Biochemist: Our target is the bacterial transcriptional regulator MntR: MFESGEMYLETILILKKRNSLVRSIDIATELNFSKPSVSRAVGILKDDGYITVDASGAIELTDTGKEVAKYVYEKHKTLTQFFIEIAKVSPETAEEDACRIEHVISDETFQSLKRILEEKKI

The starting antibody Fv is: VH: QVQLQESGPGLVKPSETLSVTCTVSGGSSSRISKSWGWIRQPPGKGLEWIGSIDGTGSTSYNPSLKSRVTISVDTSKNQFSLKLSSVTAADTAVYYCARVIVLNHDIDGGPDPGWFYHWGQGTLVTVSS VL: DIQMTQSPSTLSASVGDSVTITCRASQSVGDDLAWYQQKPGKAPKLLIYKASLLNSGVPSRFSGSGSGTEFTLTISSLQPDDFATYYCQQYYSQPVTFGQGTKLEIK

Here is the predicted structure of the unmutated complex.
């Protein structure tokens, strides 16, 4: 639901794929954000049930956090593909616009764009 | 705009390891969804894909080179690198780095195939005894 | 591996001509096909992706068509700047592969 929280969850999902132990410092480095800002965001996400943080500071996504992160990533790839194939936008612009739009697009609009893409592939 | 610059040794002896580095400017090589590739071209010959790496560090290599190739990324320096071991004269080529555009960014899979959007200018590496 | 075969290997033409270069895939690649232009001593330059979509800044005299196993690059009203070597590339499956190239020479 909140735009900055989605970015953190998506980043955590991707960092976990790198087979790395993920702590606040790894997120701060990846996003080029201050460590205090990242620590505050991590605390909010933990309190809201999207992540867990153990005694060593190791971060894990909860099932709910993982669902949100995967959906944001799906929006990124689907919007990029839509802009390239349907709107015929250059690949670089399409990816940049997808990054900005994925956090603010309504579910209704996204599902409609996804349906248009799926119909065109046939 | 994104710019890519290869930096290589120029000359490498047979049986040694060839190492080339690509520096990305005007954008970030650390963007998680982005993919980067290495392509080579022997003098007067065609293009051969060597391998690619995505923002997660996952790699895909040409099977013809797989046992000898390693690609890595250093996000702190906006660089990605190619190492090719046990080189012979057949490895003499211009080495290009490139941004790979991939339409299906499947986070659970390895780097998907794509096309090469931005290319570096290339660096010649000669393998000579 | 998917083999990409270009024809002709060399093509001679004059400024103002229209030319067609063909690329054949050993199995279907859908529309996952790109075209590149390369001039001597320079890196390849992307012309077309998704078989028919022009990259930004590419003149409209370039066009691509085809799907499956047969693809064409057409250059209408040739300009001096168009004399170069052209490569097709499939990105349907790994390893991505290029055609052997077509050299377009001035007659």
């Amino acid at each position: 639901m909140f735009e900055s929280g989605e970015m953190y969850l998506e980043t955590i999902l991707i960092l976990k794929k790198r087979n790395s132990l993920v702590r606040s410092i790894d997120i701060a480095t990846e996003l080029n954000f201050s460590k205090p800002s990242v620590s505050r965001a991590v605390g909010i996400l933990k309190d809201d049930g999207y992540i867990t943080v153990d005694a060593s500071g190791a971060i894990e996504l909860t099932d709910t956090g993982k669902e949100v992160a995967k959906y944001v990533y799906e929006k990124h790839k689907t919007l990029t593909q839509f802009f390239i194939e349907i709107a015929k936008v250059s690949p670089e612009t399409a990816e940049e616009d997808a990054c900005r739009i994925e956090h603010v697009i309504s579910d209704e609009t996204f599902q409609s764009l996804k349906r248009i893409l799926e119909e065109k592939k046939i | 705009q994104v710019q890519l610059q290869e930096s290589g040794p120029g000359l490498v002896k047979p049986s040694e390891t060839l190492s080339v580095t690509c520096t990305v400017s005007g954008g970030s090589s650390s963007r998680i969804s982005k993919s980067w590739g290495w392509i080579r071209q022997p003098p007067g010959k065609g293009l051969e894909w060597i391998g690619s790496i995505d923002g997660t560090g996952s790699t895909s290599y040409n099977p013809s080179l797989k046992s000898r190739v390693t690609i890595s990324v250093d996000t702190s320096k906006n660089q990605f690198s190619l190492k090719l071991s046990s080189v012979t004269a057949a490895d003499t080529a211009v080495y290009y780095c490139a941004r790979v555009i991939v339409l299906n960014h499947d986070i659970d899979g390895g780097p998907d195939p794509g096309w090469f959007y931005h290319w570096g200018q290339g660096t010649l590496v000669t393998v000579s005894s | 591996d998917i083999q990409m075969t270009q024809s002709p290997s060399t093509l001679s033409a004059s400024v103002g001509d229209s030319v067609t270069i063909t690329c054949r895939a050993s199995q279907s690649v859908g529309d996952d096909l790109a075209w590149y232009q390369q001039k001597p001593g320079k890196a390849p330059k992307l012309l077309i992706y998704k078989a028919s979509l022009l990259n930004s800044g590419v003149p409209s005299r370039f066009s691509g068509s085809g799907s499956g196993t047969e693809f064409t690059l057409t250059i209408s009203s040739l300009q001096p700047d168009d004399f170069a070597t052209y490569y097709c590339q499939q990105y349907y499956s790994q390893p991505v592969t290029f055609g052997q190239g077509t050299k377009l020479e001035i007659k």

Where do they meet?

Structural biologist: On a mostly helical surface. The heavy chain reaches MntR's Ile14, Lys17, Arg18, Tyr73 and Glu95, and both chains approach the stretch from Ile84 to Pro91. Antibody residues are marked heavy or light and numbered sequentially along each chain; the rest are MntR's. All structures and binding effects here are computed, not measured. The best design so far serves as the template.

Biochemist: Can I order heavy I32S without losing binding?

Structural biologist: Yes, predicted binding holds about steady. In CDR-H1, heavy Ile32 rests against Thr11 and Ile14. Serine keeps only Ile14, which apparently suffices. The template stays.

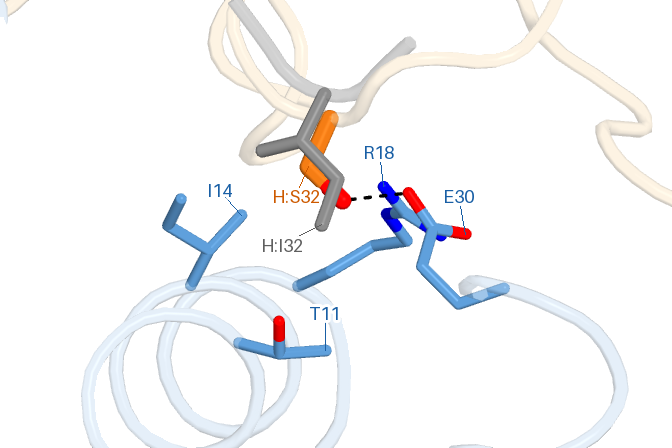
Heavy I32S near Thr11 and Ile14, with the old side chain gray, the new orange and target residues blue. Throughout, dashed lines are the polar contacts of just the one model drawn; the text follows the consensus of the predictions, so the two can differ.

Biochemist: Does heavy I101K undermine what the template does well?

Structural biologist: Yes, modelled binding falls. Heavy Ile101 in CDR-H3 leans on Pro91, and with lysine the antibody cannot be placed reliably. A charge probably suits that nonpolar spot poorly.

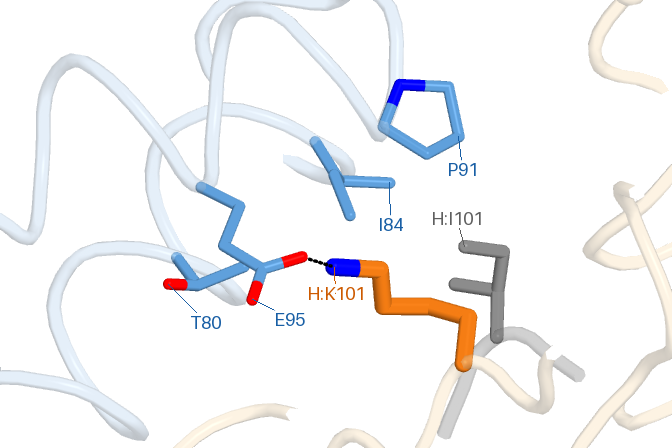
Heavy I101K near Ile84, Pro91 and Glu95.

Biochemist: Should I prioritize heavy R31W+G55Y+D106W?

Structural biologist: No, expected binding drops, and the complex becomes uncertain. Of the original residues, only heavy Gly55 in CDR-H2 has a steady contact, a backbone hydrogen bond to Arg18. Added bulk may interfere, but no single swap can be blamed.

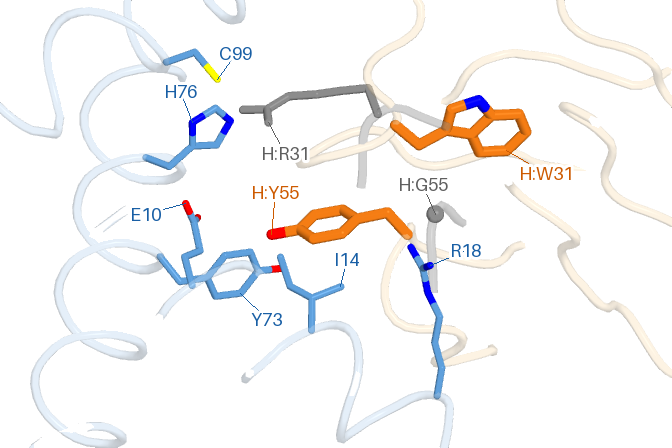
Heavy G55Y and R31W with Ile14, Arg18 and Tyr73.

Biochemist: How does heavy K34S+G55A+I107L stack up?

Structural biologist: Roughly level in the predictions, so the template stands. Heavy Ser34 grazes Glu95, heavy Ala55 loses the Arg18 bond, and heavy Leu107 gives up isoleucine's contacts with Leu13, Ile14 and Tyr73. The contacts don't explain why this costs so little.

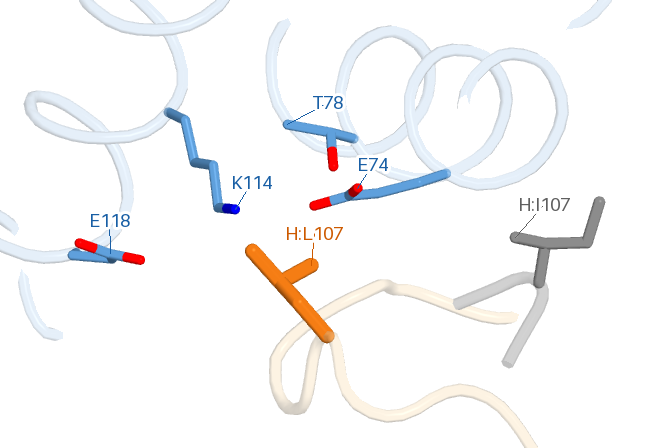
Heavy I107L near Glu74, Thr78, Lys114 and Glu118, with the old binder overlaid on the new pose.

Biochemist: Is heavy L103D+Y117N plus light Y49L tolerated?

Structural biologist: No, predicted affinity falls, and no dependable arrangement emerges. Heavy Leu103 originally lies against Glu85, heavy Tyr117 against Pro91 and Glu92, and light Tyr49 against Ile84 and Pro91. Aspartate might repel Glu85, and losing both rings might uncover Pro91; I can't separate the effects.

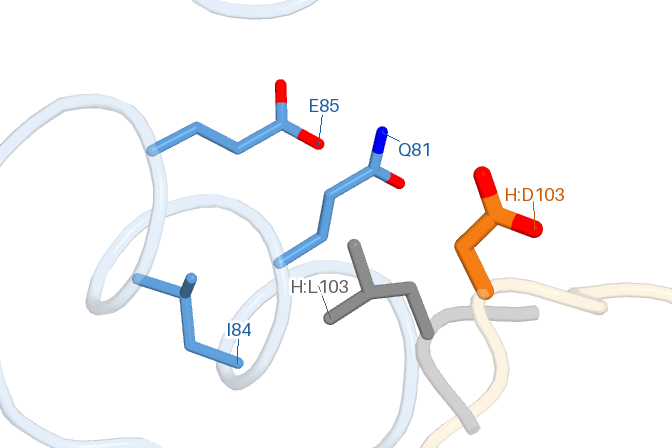
Heavy L103D beside Gln81, Ile84 and Glu85.

Biochemist: Is the binder improved by heavy S33Y?

Structural biologist: It appears so, with a large predicted gain. Serine in this CDR-H1 position only brushes His76 and Glu95. Tyrosine nestles among Glu10, Tyr73, His76 and Cys99 and hydrogen-bonds to Glu10 and Glu102, suggesting a pocket suited to a ring with a polar tip. Heavy Asp108 also gains a salt bridge to Lys17, while heavy Trp115 eases off Pro91. This becomes the template.

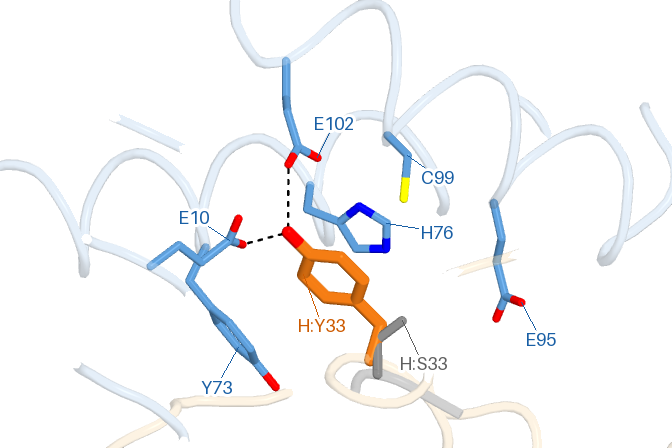
Heavy S33Y among Glu10, Tyr73, His76, Cys99 and Glu102.

Biochemist: Can I order heavy R31Y without giving up binding?

Structural biologist: Yes, it should hold about steady. Heavy Arg31 now forms a salt bridge with Glu30, which tyrosine merely skims, so that bridge seems dispensable. The template is unchanged.

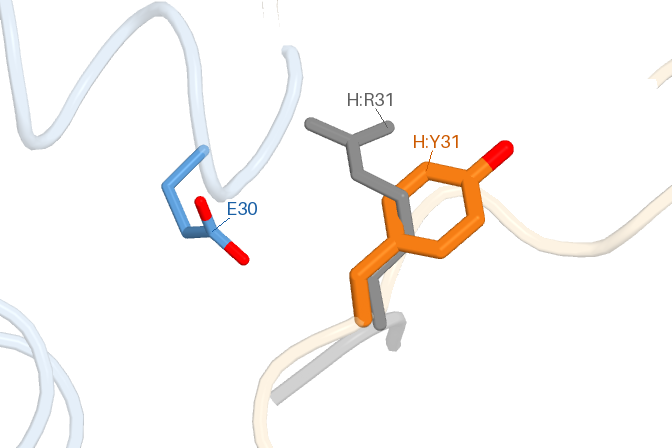
Heavy R31Y beside Glu30.

Biochemist: Does heavy R31K+T56D plus light Y49H undercut the template?

Structural biologist: Yes, computed binding weakens. Heavy Asp56 adds a salt bridge to its Lys17 contact, and heavy Tyr117 bonds to Glu92. But heavy Lys31 loses the Glu30 bridge, light His49 lets go of Pro91, and heavy Ile32 and Ile107 both lose contacts. Those losses may outweigh the new bonds.

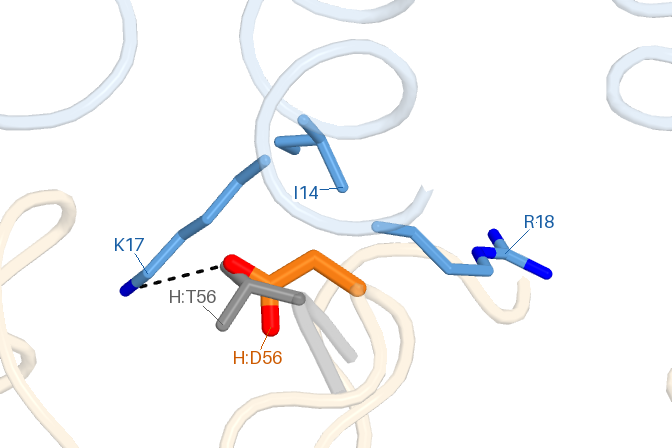
Heavy T56D near Ile14, Lys17 and Arg18.

Biochemist: Does heavy S28I deserve priority?

Structural biologist: No, predicted binding declines. Serine at this CDR-H1 position hardly reaches Glu96, and isoleucine finds no lasting partner. The effect looks indirect: heavy His105 gains bonds to Tyr73 and Lys77, but heavy Ile32 leaves Glu10 and Ile14, and heavy Tyr33 loses Glu102.

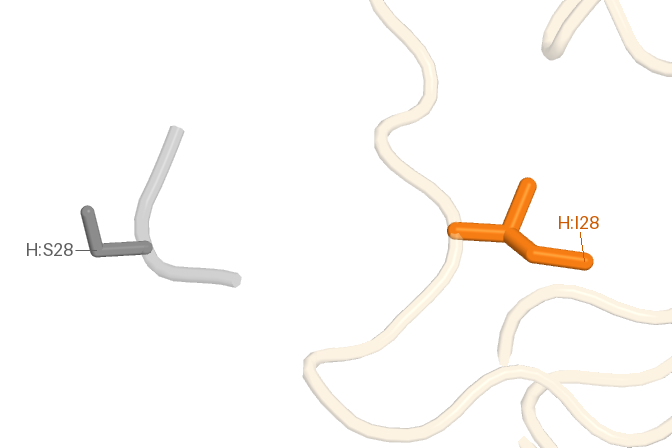
Heavy S28I, with the old binder overlaid on the new pose and no target residue close enough to draw.

Biochemist: How does heavy Y117H compare with the template?

Structural biologist: It is modelled to come out ahead, and we carry it forward. Histidine in this CDR-H3 position keeps tyrosine's Pro91 contact and adds a hydrogen bond to Glu92, although light Tyr49 loses Ile84. The smaller ring may place its donor better.

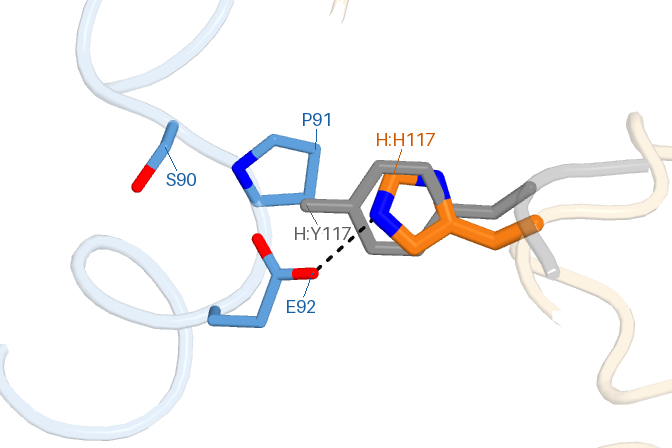
Heavy Y117H beside Ser90, Pro91 and Glu92.

Biochemist: Is the reversal heavy Y33S tolerated?

Structural biologist: No, expected affinity drops sharply. Serine hydrogen-bonds to His76 and Glu95 but gives up Glu10, Glu102, Tyr73, Cys99 and a backbone bond to Lys77. It is presumably too short to span the pocket.

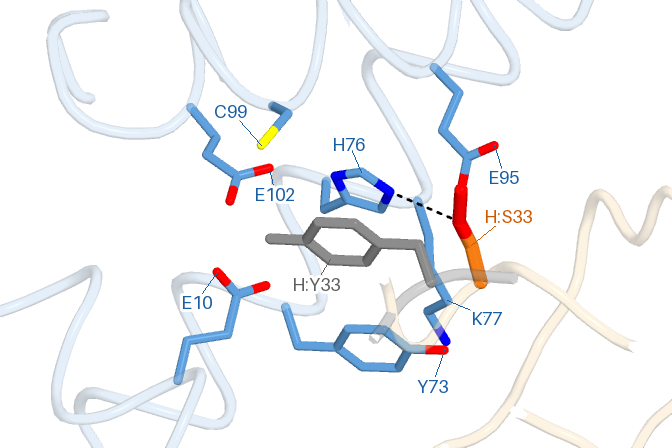
Heavy Y33S with Glu10, His76, Glu95 and Glu102.

Biochemist: Does light Y49W improve the binder?

Structural biologist: Apparently not; predicted binding is far worse. This framework tyrosine sits against Pro91, whereas tryptophan meets Ile84 instead. Heavy His117 loses its Glu92 bond and heavy Tyr33 its Lys77 bond, so the larger ring may nudge the antibody out of position.

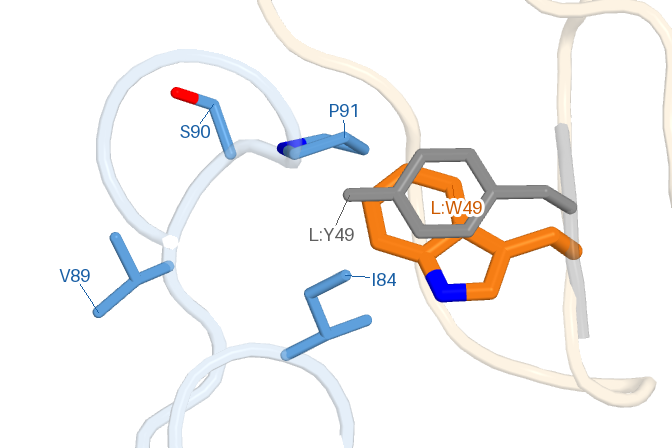
Light Y49W near Ile84, Val89 and Pro91.

Biochemist: Can I order heavy S30Y+R31W plus light S52D without sacrificing binding?

Structural biologist: Yes, binding is expected to improve, making this the template. Heavy Tyr30 reaches the nonpolar Met7 and Leu31, where serine had no steady contact, and heavy Thr75 in the framework gains a hydrogen bond to Glu30. Heavy Trp31, like arginine, just grazes Arg18 and Glu30, and light position 52 stays clear of MntR. The tyrosine is a plausible contributor, but no variant isolates it.

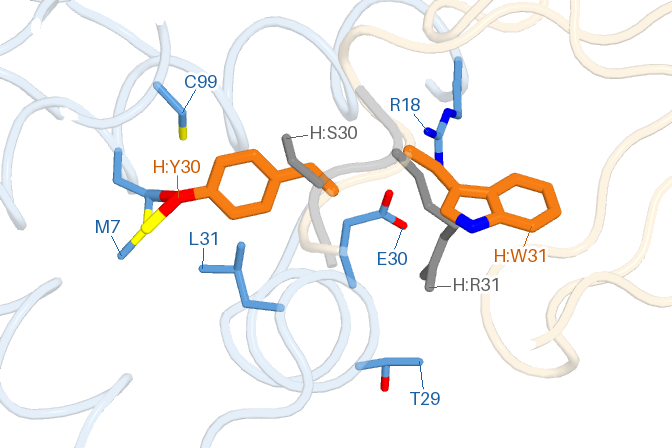
Heavy S30Y and R31W near Met7, Arg18, Glu30 and Leu31.

Biochemist: Does heavy Y33K undermine the template's strengths?

Structural biologist: Yes, badly, in the predictions. Lysine forms salt bridges with Glu10 and Glu102 and still touches His76, but loses Tyr73 and the Lys77 backbone bond. Matching the charges seems no substitute for the ring, perhaps because burying lysine means stripping away its water.

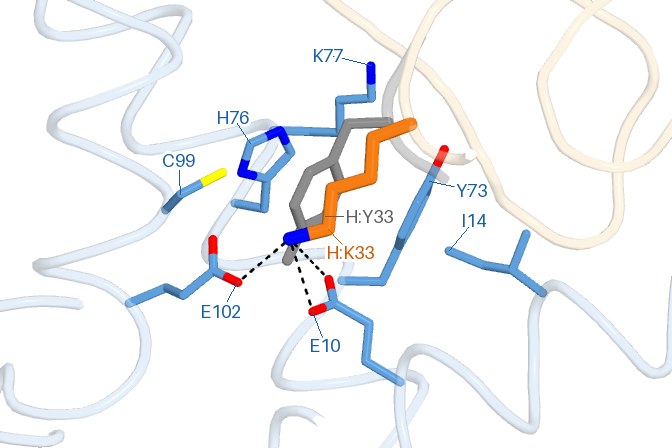
Heavy Y33K among Glu10, Tyr73, His76 and Glu102.

Biochemist: Should heavy Y33S+T56S+H117D be a priority?

Structural biologist: No, computed binding falls steeply. Heavy Ser33 again abandons Glu10, Glu102 and Tyr73, while heavy Ser56 keeps Lys17. Heavy Asp117 loses Pro91 and Glu92, possibly through charge repulsion. Heavy Y33S was already costly alone, so the others' share is unclear.

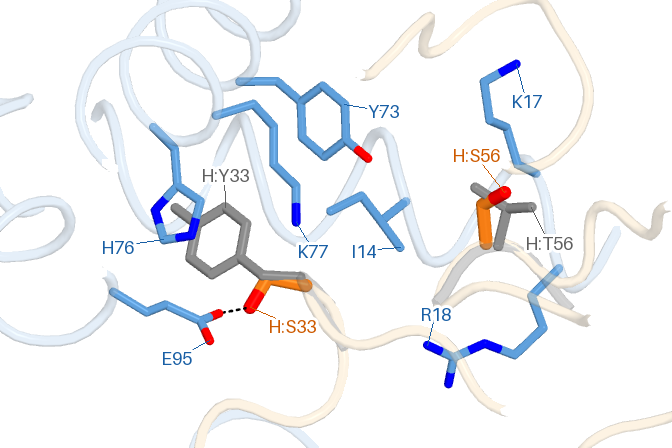
Heavy Y33S and T56S with Lys17, His76, Lys77 and Glu95.

Biochemist: Where does heavy W115F stand against the template?

Structural biologist: Behind it on predicted binding. Both rings make only glancing contact with Pro91, so the interface offers no clear explanation. Tryptophan might help support CDR-H3.

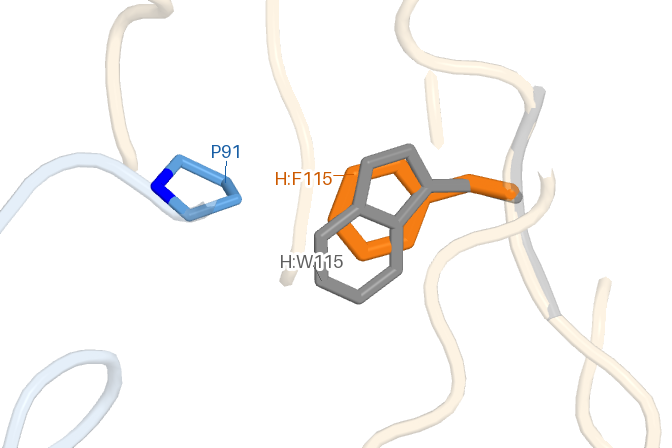
Heavy W115F near Pro91.

Biochemist: Is heavy G55Q+I107L+H117Y tolerated?

Structural biologist: Yes, with modelled affinity about unchanged. Heavy Gln55 keeps the Arg18 backbone bond, meets Ile14 and hydrogen-bonds to Tyr73. Heavy Leu107 retains Ile14, Lys17 and Tyr73 but drops Lys70, as does heavy Asp108. Heavy Tyr117 touches Pro91 and Glu92 without histidine's hydrogen bond. Gains and losses may cancel, and the template stays.

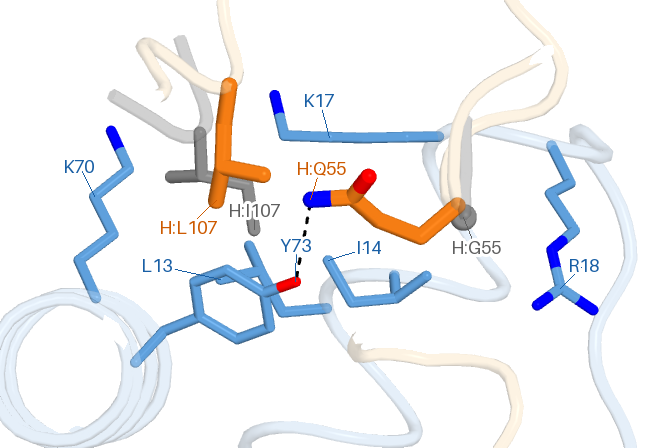
Heavy I107L and G55Q near Ile14, Lys17, Arg18, Lys70 and Tyr73.

Biochemist: Which design is best overall?

Structural biologist: The one carrying heavy S30Y+R31W+S33Y+Y117H plus light S52D. It is predicted to bind far better than the start, with a confidently modelled interface: VH: QVQLQESGPGLVKPSETLSVTCTVSGGSSYWIYKSWGWIRQPPGKGLEWIGSIDGTGSTSYNPSLKSRVTISVDTSKNQFSLKLSSVTAADTAVYYCARVIVLNHDIDGGPDPGWFHHWGQGTLVTVSS VL: DIQMTQSPSTLSASVGDSVTITCRASQSVGDDLAWYQQKPGKAPKLLIYKADLLNSGVPSRFSGSGSGTEFTLTISSLQPDDFATYYCQQYYSQPVTFGQGTKLEIK

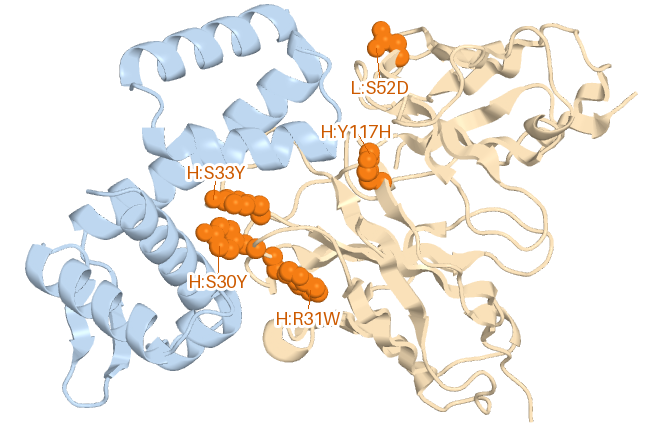
The final complex, with MntR pale blue, the antibody pale orange and changed side chains as orange spheres.

Biochemist: So what does MntR want from a binder?

Structural biologist: Above all, the predictions favor tyrosine at heavy 33, with its ring against Tyr73 and His76 and hydrogen bonds to Glu10 and Glu102. Around Pro91 they favor nonpolar isoleucine at heavy 101, tyrosine at light 49, and histidine at heavy 117, which also bonds to Glu92. Heavy Tyr30 against Met7 and Leu31 looks useful, though it arrives with other swaps.

The final model also has heavy Ile107 lying across Ile14 and Tyr73, and salt bridges from heavy Arg99 to Glu95, heavy Asp108 to Lys17 and Lys70, and light Lys50 to Glu85. Heavy 31 seems more forgiving.

The predictions argue against serine or lysine at heavy 33, lysine at heavy 101 and tryptophan at light 49. They also favor keeping heavy Ser28 and Trp115, although neither makes much contact with MntR.